Target, a DUF3168 domain-containing protein from Corynebacterium: MITPIELVQRGLRRVTTAPVVSKVPNPRPPLFVRVDSSTSRALSPVHAQALVIIQVYGLDLEEVLTTVSACRQYLTDRIDADDPLVFGWGEHTLVEFPDPDIPDTRWQLTGQLIYTLT

Starting minibinder, 85 residues: MKILKTKDEDGRPVTFLMYTRIDDLENNILAAVAVKIFVGDKRYRAVIQFYKDKKTGKITYEVENYSDPLPESYIETTKNFVENN

This is the structural model for those sequences.
Amino acid sequence: MITPIELVQRGLRRVTTAPVVSKVPNPRPPLFVRVDSSTSRALSPVHAQALVIIQVYGLDLEEVLTTVSACRQYLTDRIDADDPLVFGWGEHTLVEFPDPDIPDTRWQLTGQLIYTLT
Amino acid sequence: MKILKTKDEDGRPVTFLMYTRIDDLENNILAAVAVKIFVGDKRYRAVIQFYKDKKTGKITYEVENYSDPLPESYIETTKNFVENN
């Protein structure tokens, strides 16, 4: 079984050199992408949907915005042709989502991934 | 995953990528197909669920489109492929 996190992570690694991870690394890189998801929900015997949460962390706002924009563009325009297991991406939100306990700029992209169950 | 390369009604080369599960719930035969279809620069993406009435043999279907709607001919091609494979 392949997870929606894995599908998104492998795709995002094609559009950024920043680490793409599921947990905040220690030590923290100056720019990185975190991917998380909700429990997937089967829509049929062959496909499912999952809410996917993508957070881009960085100390340089321009780098963060460039990175989140590249992720957004890939998910919106390319992932369905690029990945045989992905049917689509439906964007929900793109917002700055600061954490008051860290100095990083953090932007959050959320949406639904529709993908093939294996 | 199964791949069918054929021609459509207009003679255009078309490729079907199909992921199929066959399920027999409550004495109905249910086949579900996740299908991606490439023709020229156009791409179709859908899930088709096929049902077969055990008494009559009649096949019905439901389509959920994730692109422009599938042409009926491509649905028929998918049905024929599932029936023969």
């Amino acid at each position: 079984m392949i997870t929606p996190i894995e599908l998104v992570q492998r795709g995002l690694r094609r559009v950024t050199t920043a680490p793409v991870v599921s947990k905040v690394p220690n030590p923290r890189p100056p720019l990185f992408v975190r991917v998380d998801s909700s429990t997937s929900r089967a829509l049929s015997p062959v496909h499912a949907q999952a809410l996917v949460i993508i957070q881009v962390y960085g100390l340089d706002l321009e780098e963060v915005l460039t990175t989140v924009s590249a992720c957004r563009q890939y998910l919106t325009d390319r992932i369905d042709a690029d990945d045989p297991l992905v049917f689509g991406w439906g964007e929900h939100t793109l917002v700055e989502f600061p954490d008051p306990d860290i100095p990083d700029t953090r932007w959050q992209l959320t949406g639904q991934l529709i993908y093939t169950l294996t | 995953m199964k791949i069918l390369k054929t021609k459509d009604e207009d003679g255009r080369p078309v490729t079907f990528l199909m992921y199929t599960r066959i399920d027999d719930l409550e004495n109905n035969i249910l086949a579900a197909v996740a299908v991606k279809i490439f023709v020229g620069d156009k791409r179709y993406r859908a899930v088709i669920q096929f049902y077969k009435d055990k008494k009559t043999g009649k096949i019905t279907y439901e389509v959920e489109n994730y692109s422009d709607p599938l042409p009926e001919s491509y649905i028929e091609t998918t049905k024929n492929f599932v029936e023969n494979n």

The binder lays a β-sheet across a site made of target residues L43–H47, a helix and loop running from D80 to F87, and I114, T116 and T118. Binder R21, A32, A34 and V47 cover the largely nonpolar surface around target P45, V46 and F87, while binder K36, R43 and R45 make polar contacts around target D80. Binder Y19 rests on the two threonines, and Y66 reaches from a loop to target H47. All structures and binding effects here are inferred by computation, not observed.

## Candidate 1: R21L, A32L, R43I

Together, R21L, A32L and R43I are predicted to weaken binding greatly. In the starting binder, R21 hydrogen-bonds to the target backbone at P45 and T118, A32 sits against P45 and V46, and R43 forms a salt bridge with D80. The variant has no reliable placement, but lost polar contacts or crowding by L32 could be responsible.

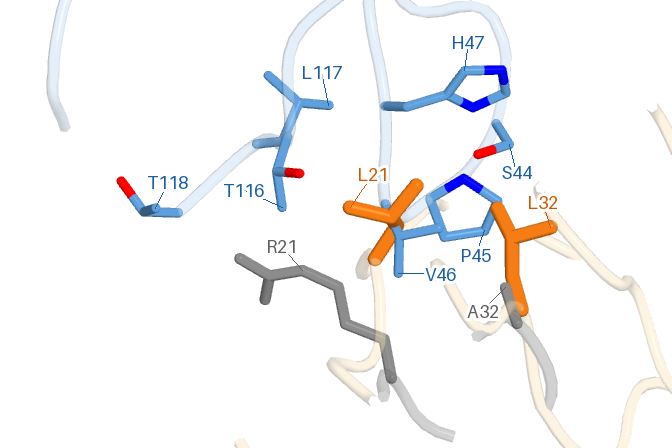
R21L and A32L overlaid on the earlier pose near target P45, V46 and T118, with old side chains gray, new ones orange and target residues blue. Dashes in these pictures mark polar contacts in a single prediction; the description keeps to bonds found in a majority of the models.

## Candidate 2: T20I, D23L, Q49L

With T20I, D23L and Q49L, predicted affinity rises, and this becomes the current lead. Binder D23 has no stable target contact, whereas L23 rests against target P45, whose nonpolar ring suits leucine. Position 20 still makes no lasting contact, and 49 still grazes target S44 and P45. L23 is a plausible contributor, though no swap is isolated.

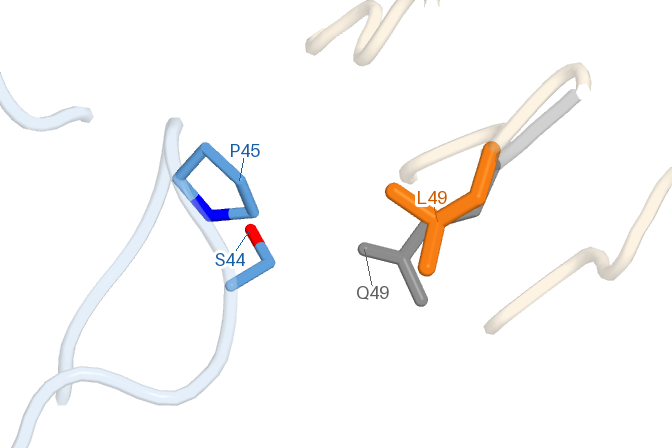
Q49L beside target S44 and P45.

## Candidate 3: K36F, V47F, Y66V

The swaps K36F, V47F and Y66V are expected to hurt badly, and the binder's position becomes uncertain. Phenylalanine cannot replace the hydrogen bonds from K36 to the target backbone at D80, D83 and V86, nor valine the one from Y66 to target H47. A ring at 47 may also crowd target V46 and F87.

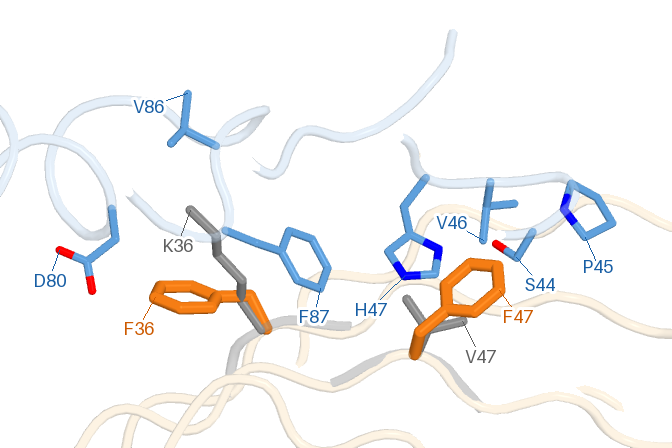
K36F and V47F on the earlier pose, near target V46, D80 and F87.

## Candidate 4: A34F, R45F, A46Y

Combining A34F, R45F and A46Y is computed to be highly unfavorable. In the current lead, A34 lies against target V46 and F87, R45 pairs with target D80, and A46 only brushes F87. Three aromatic rings may be too bulky here, although there is no dependable model of the complex to check.

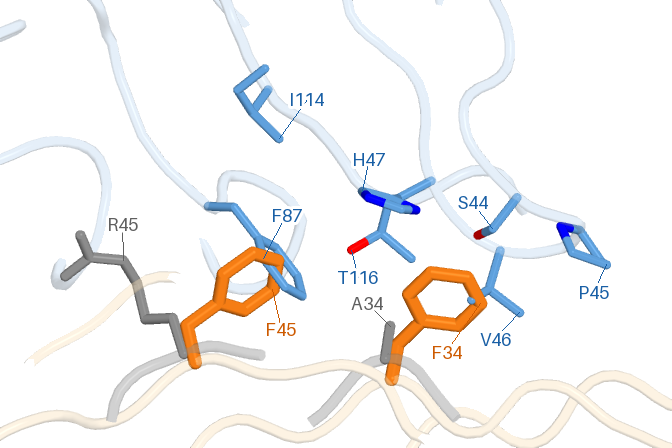
A34F and R45F superimposed on the earlier pose, with target V46 and F87.

## Candidate 5: L23P, A46V, V47N

Predicted affinity falls steeply with L23P, A46V and V47N. No clear binding mode emerges, so the reasons are conjecture. Proline may distort the strand that holds L23 against target P45, and asparagine puts a polar amide where V47 meets target V46, H47 and F87.

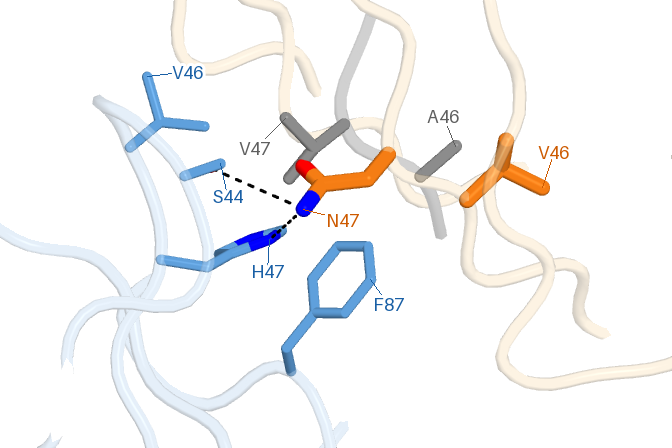
V47N and A46V near target V46, H47 and F87.

## Candidate 6: A34V, K36Q, R45E

A34V, K36Q and R45E are predicted to weaken binding sharply, leaving the binder without a trustworthy orientation. The positive charges of binder K36 and R45 disappear, and glutamate may repel target D80, the salt-bridge partner of R45. Valine also adds bulk against target V46 and F87.

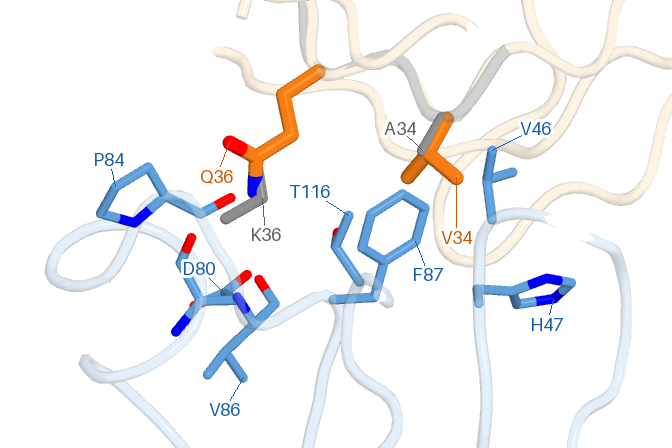
K36Q and A34V placed on the earlier pose, near target V46, D80 and F87.

## Candidate 7: Y19R, R21K, Y66N

Introducing Y19R, R21K and Y66N is expected to hurt considerably. The binder loses the ring that covers target T116 and T118 and the ring that covers H47, F87 and I114, while lysine may not reproduce the contacts of R21 with target P45. Lost packing is a reasonable guess, but the modelled complex is too uncertain to confirm it.

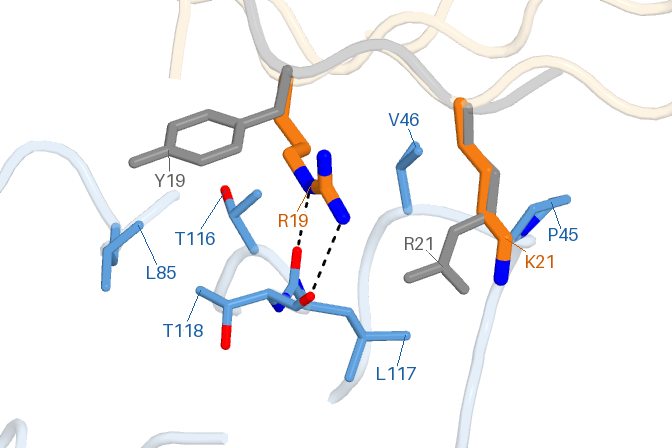
Y19R and R21K with target P45, T116 and T118.

## Candidate 8: Y19F

On its own, Y19F is predicted to strengthen binding, and it joins the current lead. The ring stays on target T116 and T118 and now also meets L85. Removing the hydroxyl probably suits that nonpolar neighbor. The gain comes even though binder R21 loses its hydrogen bond to the target backbone at P45.

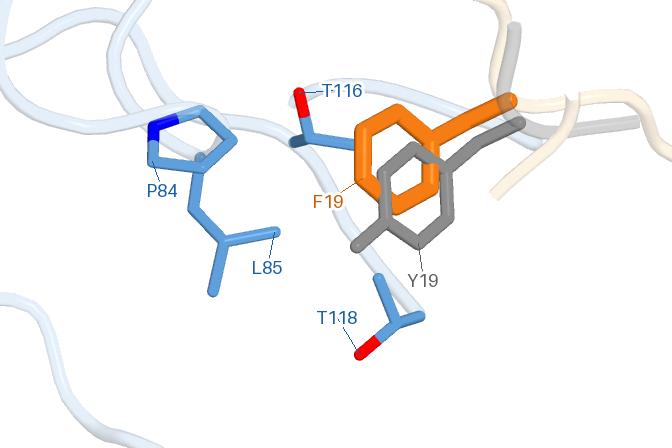
Y19F among target L85, T116 and T118.

## Candidate 9: R21V, K36R, R45A

Predicted affinity rises sharply with R21V, K36R and R45A, and all three are carried forward. R36 keeps lysine's hydrogen bonds to the target backbone at D80, D83 and V86, and trades packing on F87 for packing and a backbone hydrogen bond at P84. Its broad guanidinium group seems well matched to this loop's carbonyls.

V21 touches target V46 as well as P45. A45 stays against target F87 but gives up the backbone hydrogen bond there and all contact with D80, against which binder R43 now packs. This candidate alone cannot divide the credit.

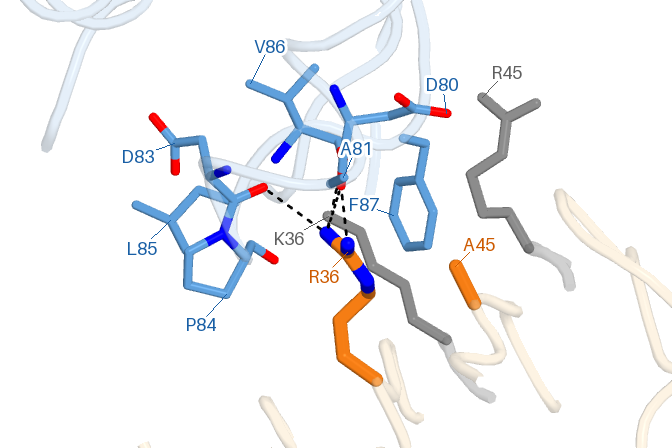
K36R and R45A beside target D80, P84, V86 and F87.

## Candidate 10: Y66R

The single swap Y66R is computed to be strongly unfavorable. Arginine still reaches target F87 and I114 but loses tyrosine's packing and hydrogen bond with H47. Binder E64 picks up a bond to H47, apparently too little to compensate. Farther away, binder R43 loses its salt bridge and packing with target D80, and R36 its packing on P84, suggesting a wider shift.

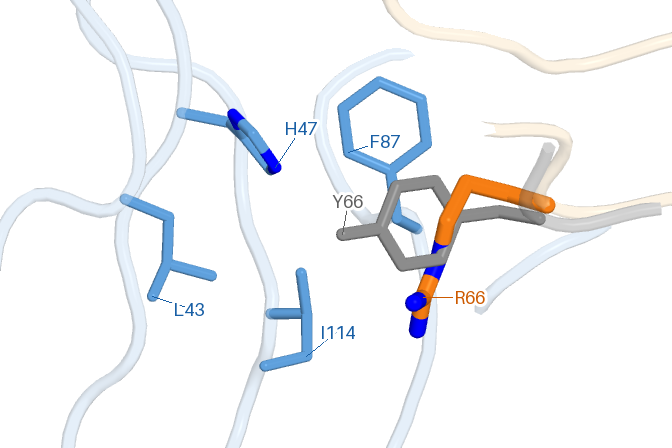
Y66R with target H47, F87 and I114.

## Candidate 11: V21M, A34D, Y66F

For V21M, A34D and Y66F, the prediction is much weaker binding, with no well-defined complex. Aspartate at 34 would bury a charge against target V46 and F87, F66 lacks the hydroxyl for bonding to target H47, and methionine may fit less neatly than V21. Any of these could contribute.

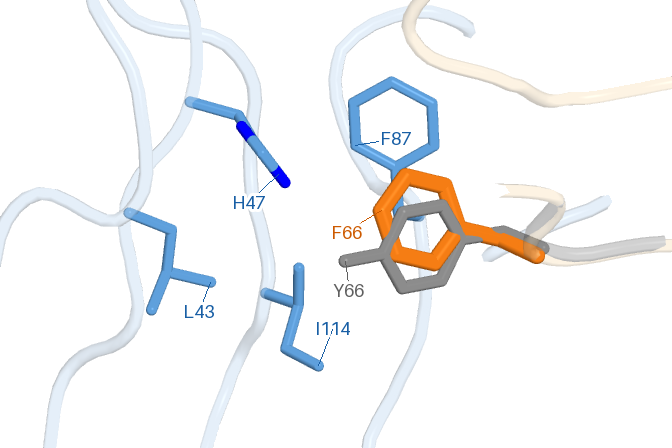
Y66F overlaid on the earlier pose, near target H47, F87 and I114.

## Candidate 12: R36K

When R36K restores lysine, predicted affinity falls a long way. K36 bonds to the target backbone at D80, D83 and V86 and touches F87, but no longer engages P84. Binder V47 and Y66 also lose contact with target F87. This reversal isolates position 36: in the current lead, arginine's shape and reach appear to matter beyond its charge.

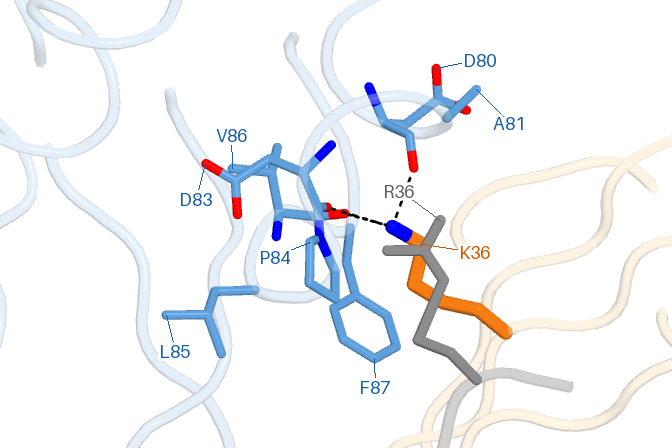
R36K beside target D80, D83, P84 and V86.

## Candidate 13: L17F, F19M, A45I

L17F, F19M and A45I together are expected to hurt severely. Methionine replaces the ring lying on target L85, T116 and T118, while the other swaps add bulk where L17 skims target P84 and A45 meets F87. The binder cannot be placed reliably, so the cause stays open.

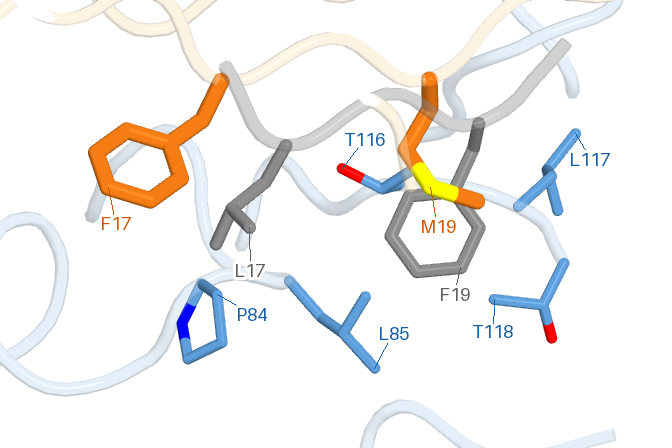
F19M and L17F near target P84, L85 and T118.

## Candidate 14: Y66I

Y66I alone is predicted to weaken binding substantially. Isoleucine retains contact with target F87 but loses H47 and I114, and binder R43 stops packing against target D80. As with Y66R, the contacts from this position to H47 disappear, suggesting that neither length nor hydrophobicity can stand in for tyrosine's ring and hydroxyl.

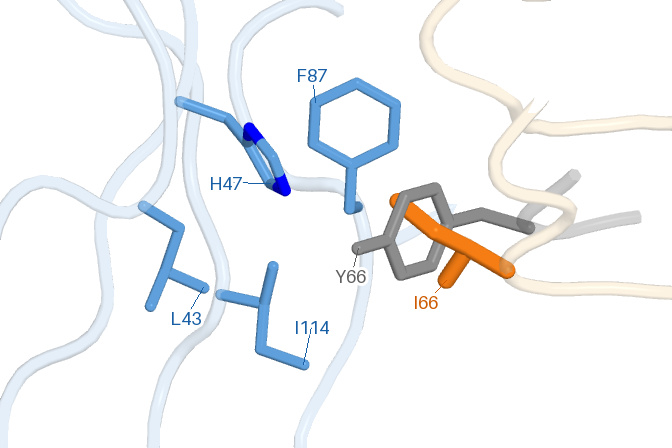
Y66I next to target H47, F87 and I114.

## Candidate 15: L23M, A34M, V47T

The set L23M, A34M and V47T is computed to be very unfavorable and yields no convincing docked arrangement. Methionine may overfill the space between binder position 34 and target V46 and F87, and threonine brings a hydroxyl to the same nonpolar surface. The effect of M23 near target P45 is unclear.

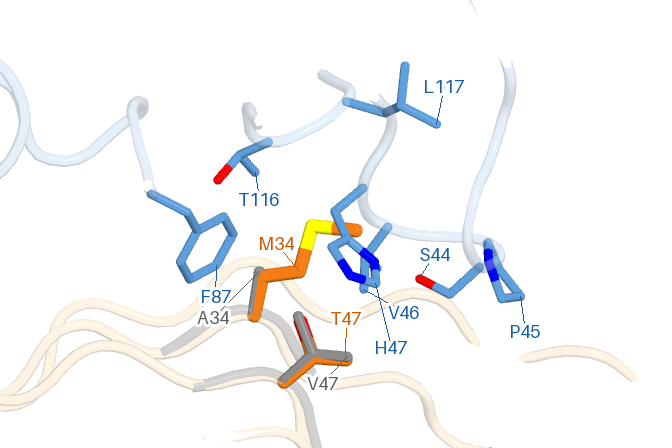
A34M and V47T on the earlier pose, with target V46, H47 and F87.

## Candidate 16: L30I, R36V, Y66E

With L30I, R36V and Y66E, predicted affinity drops markedly, and the bound geometry is unresolved. Valine cannot supply the hydrogen bonds from R36 to the target loop, and glutamate is probably a poor partner for target F87 and I114. Binder L30 only grazes target P45, so that swap may matter less.

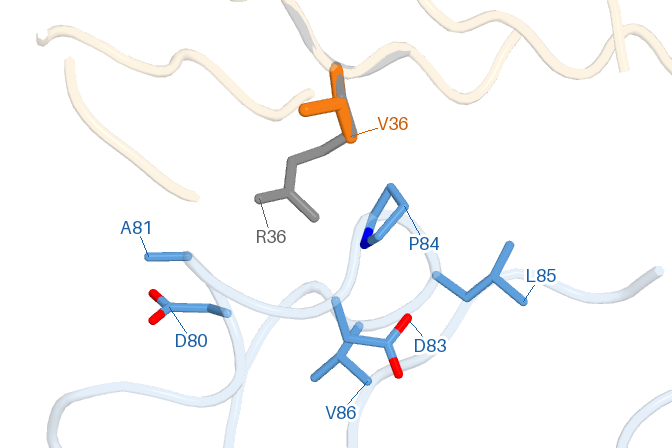
R36V superimposed on the earlier pose, near target D80, D83, P84 and V86.

## What the predictions favor

The best design is candidate 9, which carries Y19F, T20I, R21V, D23L, K36R, R45A and Q49L. Its interface is modelled with confidence, and its predicted binding is far stronger than that of the start.

Final sequence: MKILKTKDEDGRPVTFLMFIVILDLENNILAAVAVRIFVGDKRYAAVILFYKDKKTGKITYEVENYSDPLPESYIETTKNFVENN

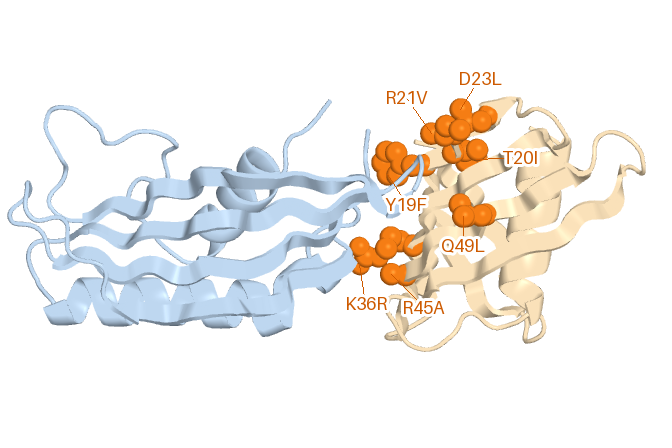
The final complex, with the target pale blue, the binder pale orange and side chains that differ from the start as orange spheres.

Single swaps give the clearest guidance. The predictions favor arginine over lysine at binder position 36, bonding to the target backbone from D80 to V86. They favor tyrosine at 66, against target H47, F87 and I114, and phenylalanine over tyrosine at 19, against target L85, T116 and T118.

The remaining preferences rest on combined swaps and are less certain. Nonpolar binder residues V21, L23 and V47, with small alanines at 32, 34 and 45, cover target P45, V46 and F87, while binder R43 supplies the salt bridge to target D80. The predictions argue against extra bulk at 32 and 34, charged or polar groups at 34 and 47, and acidic residues facing target D80.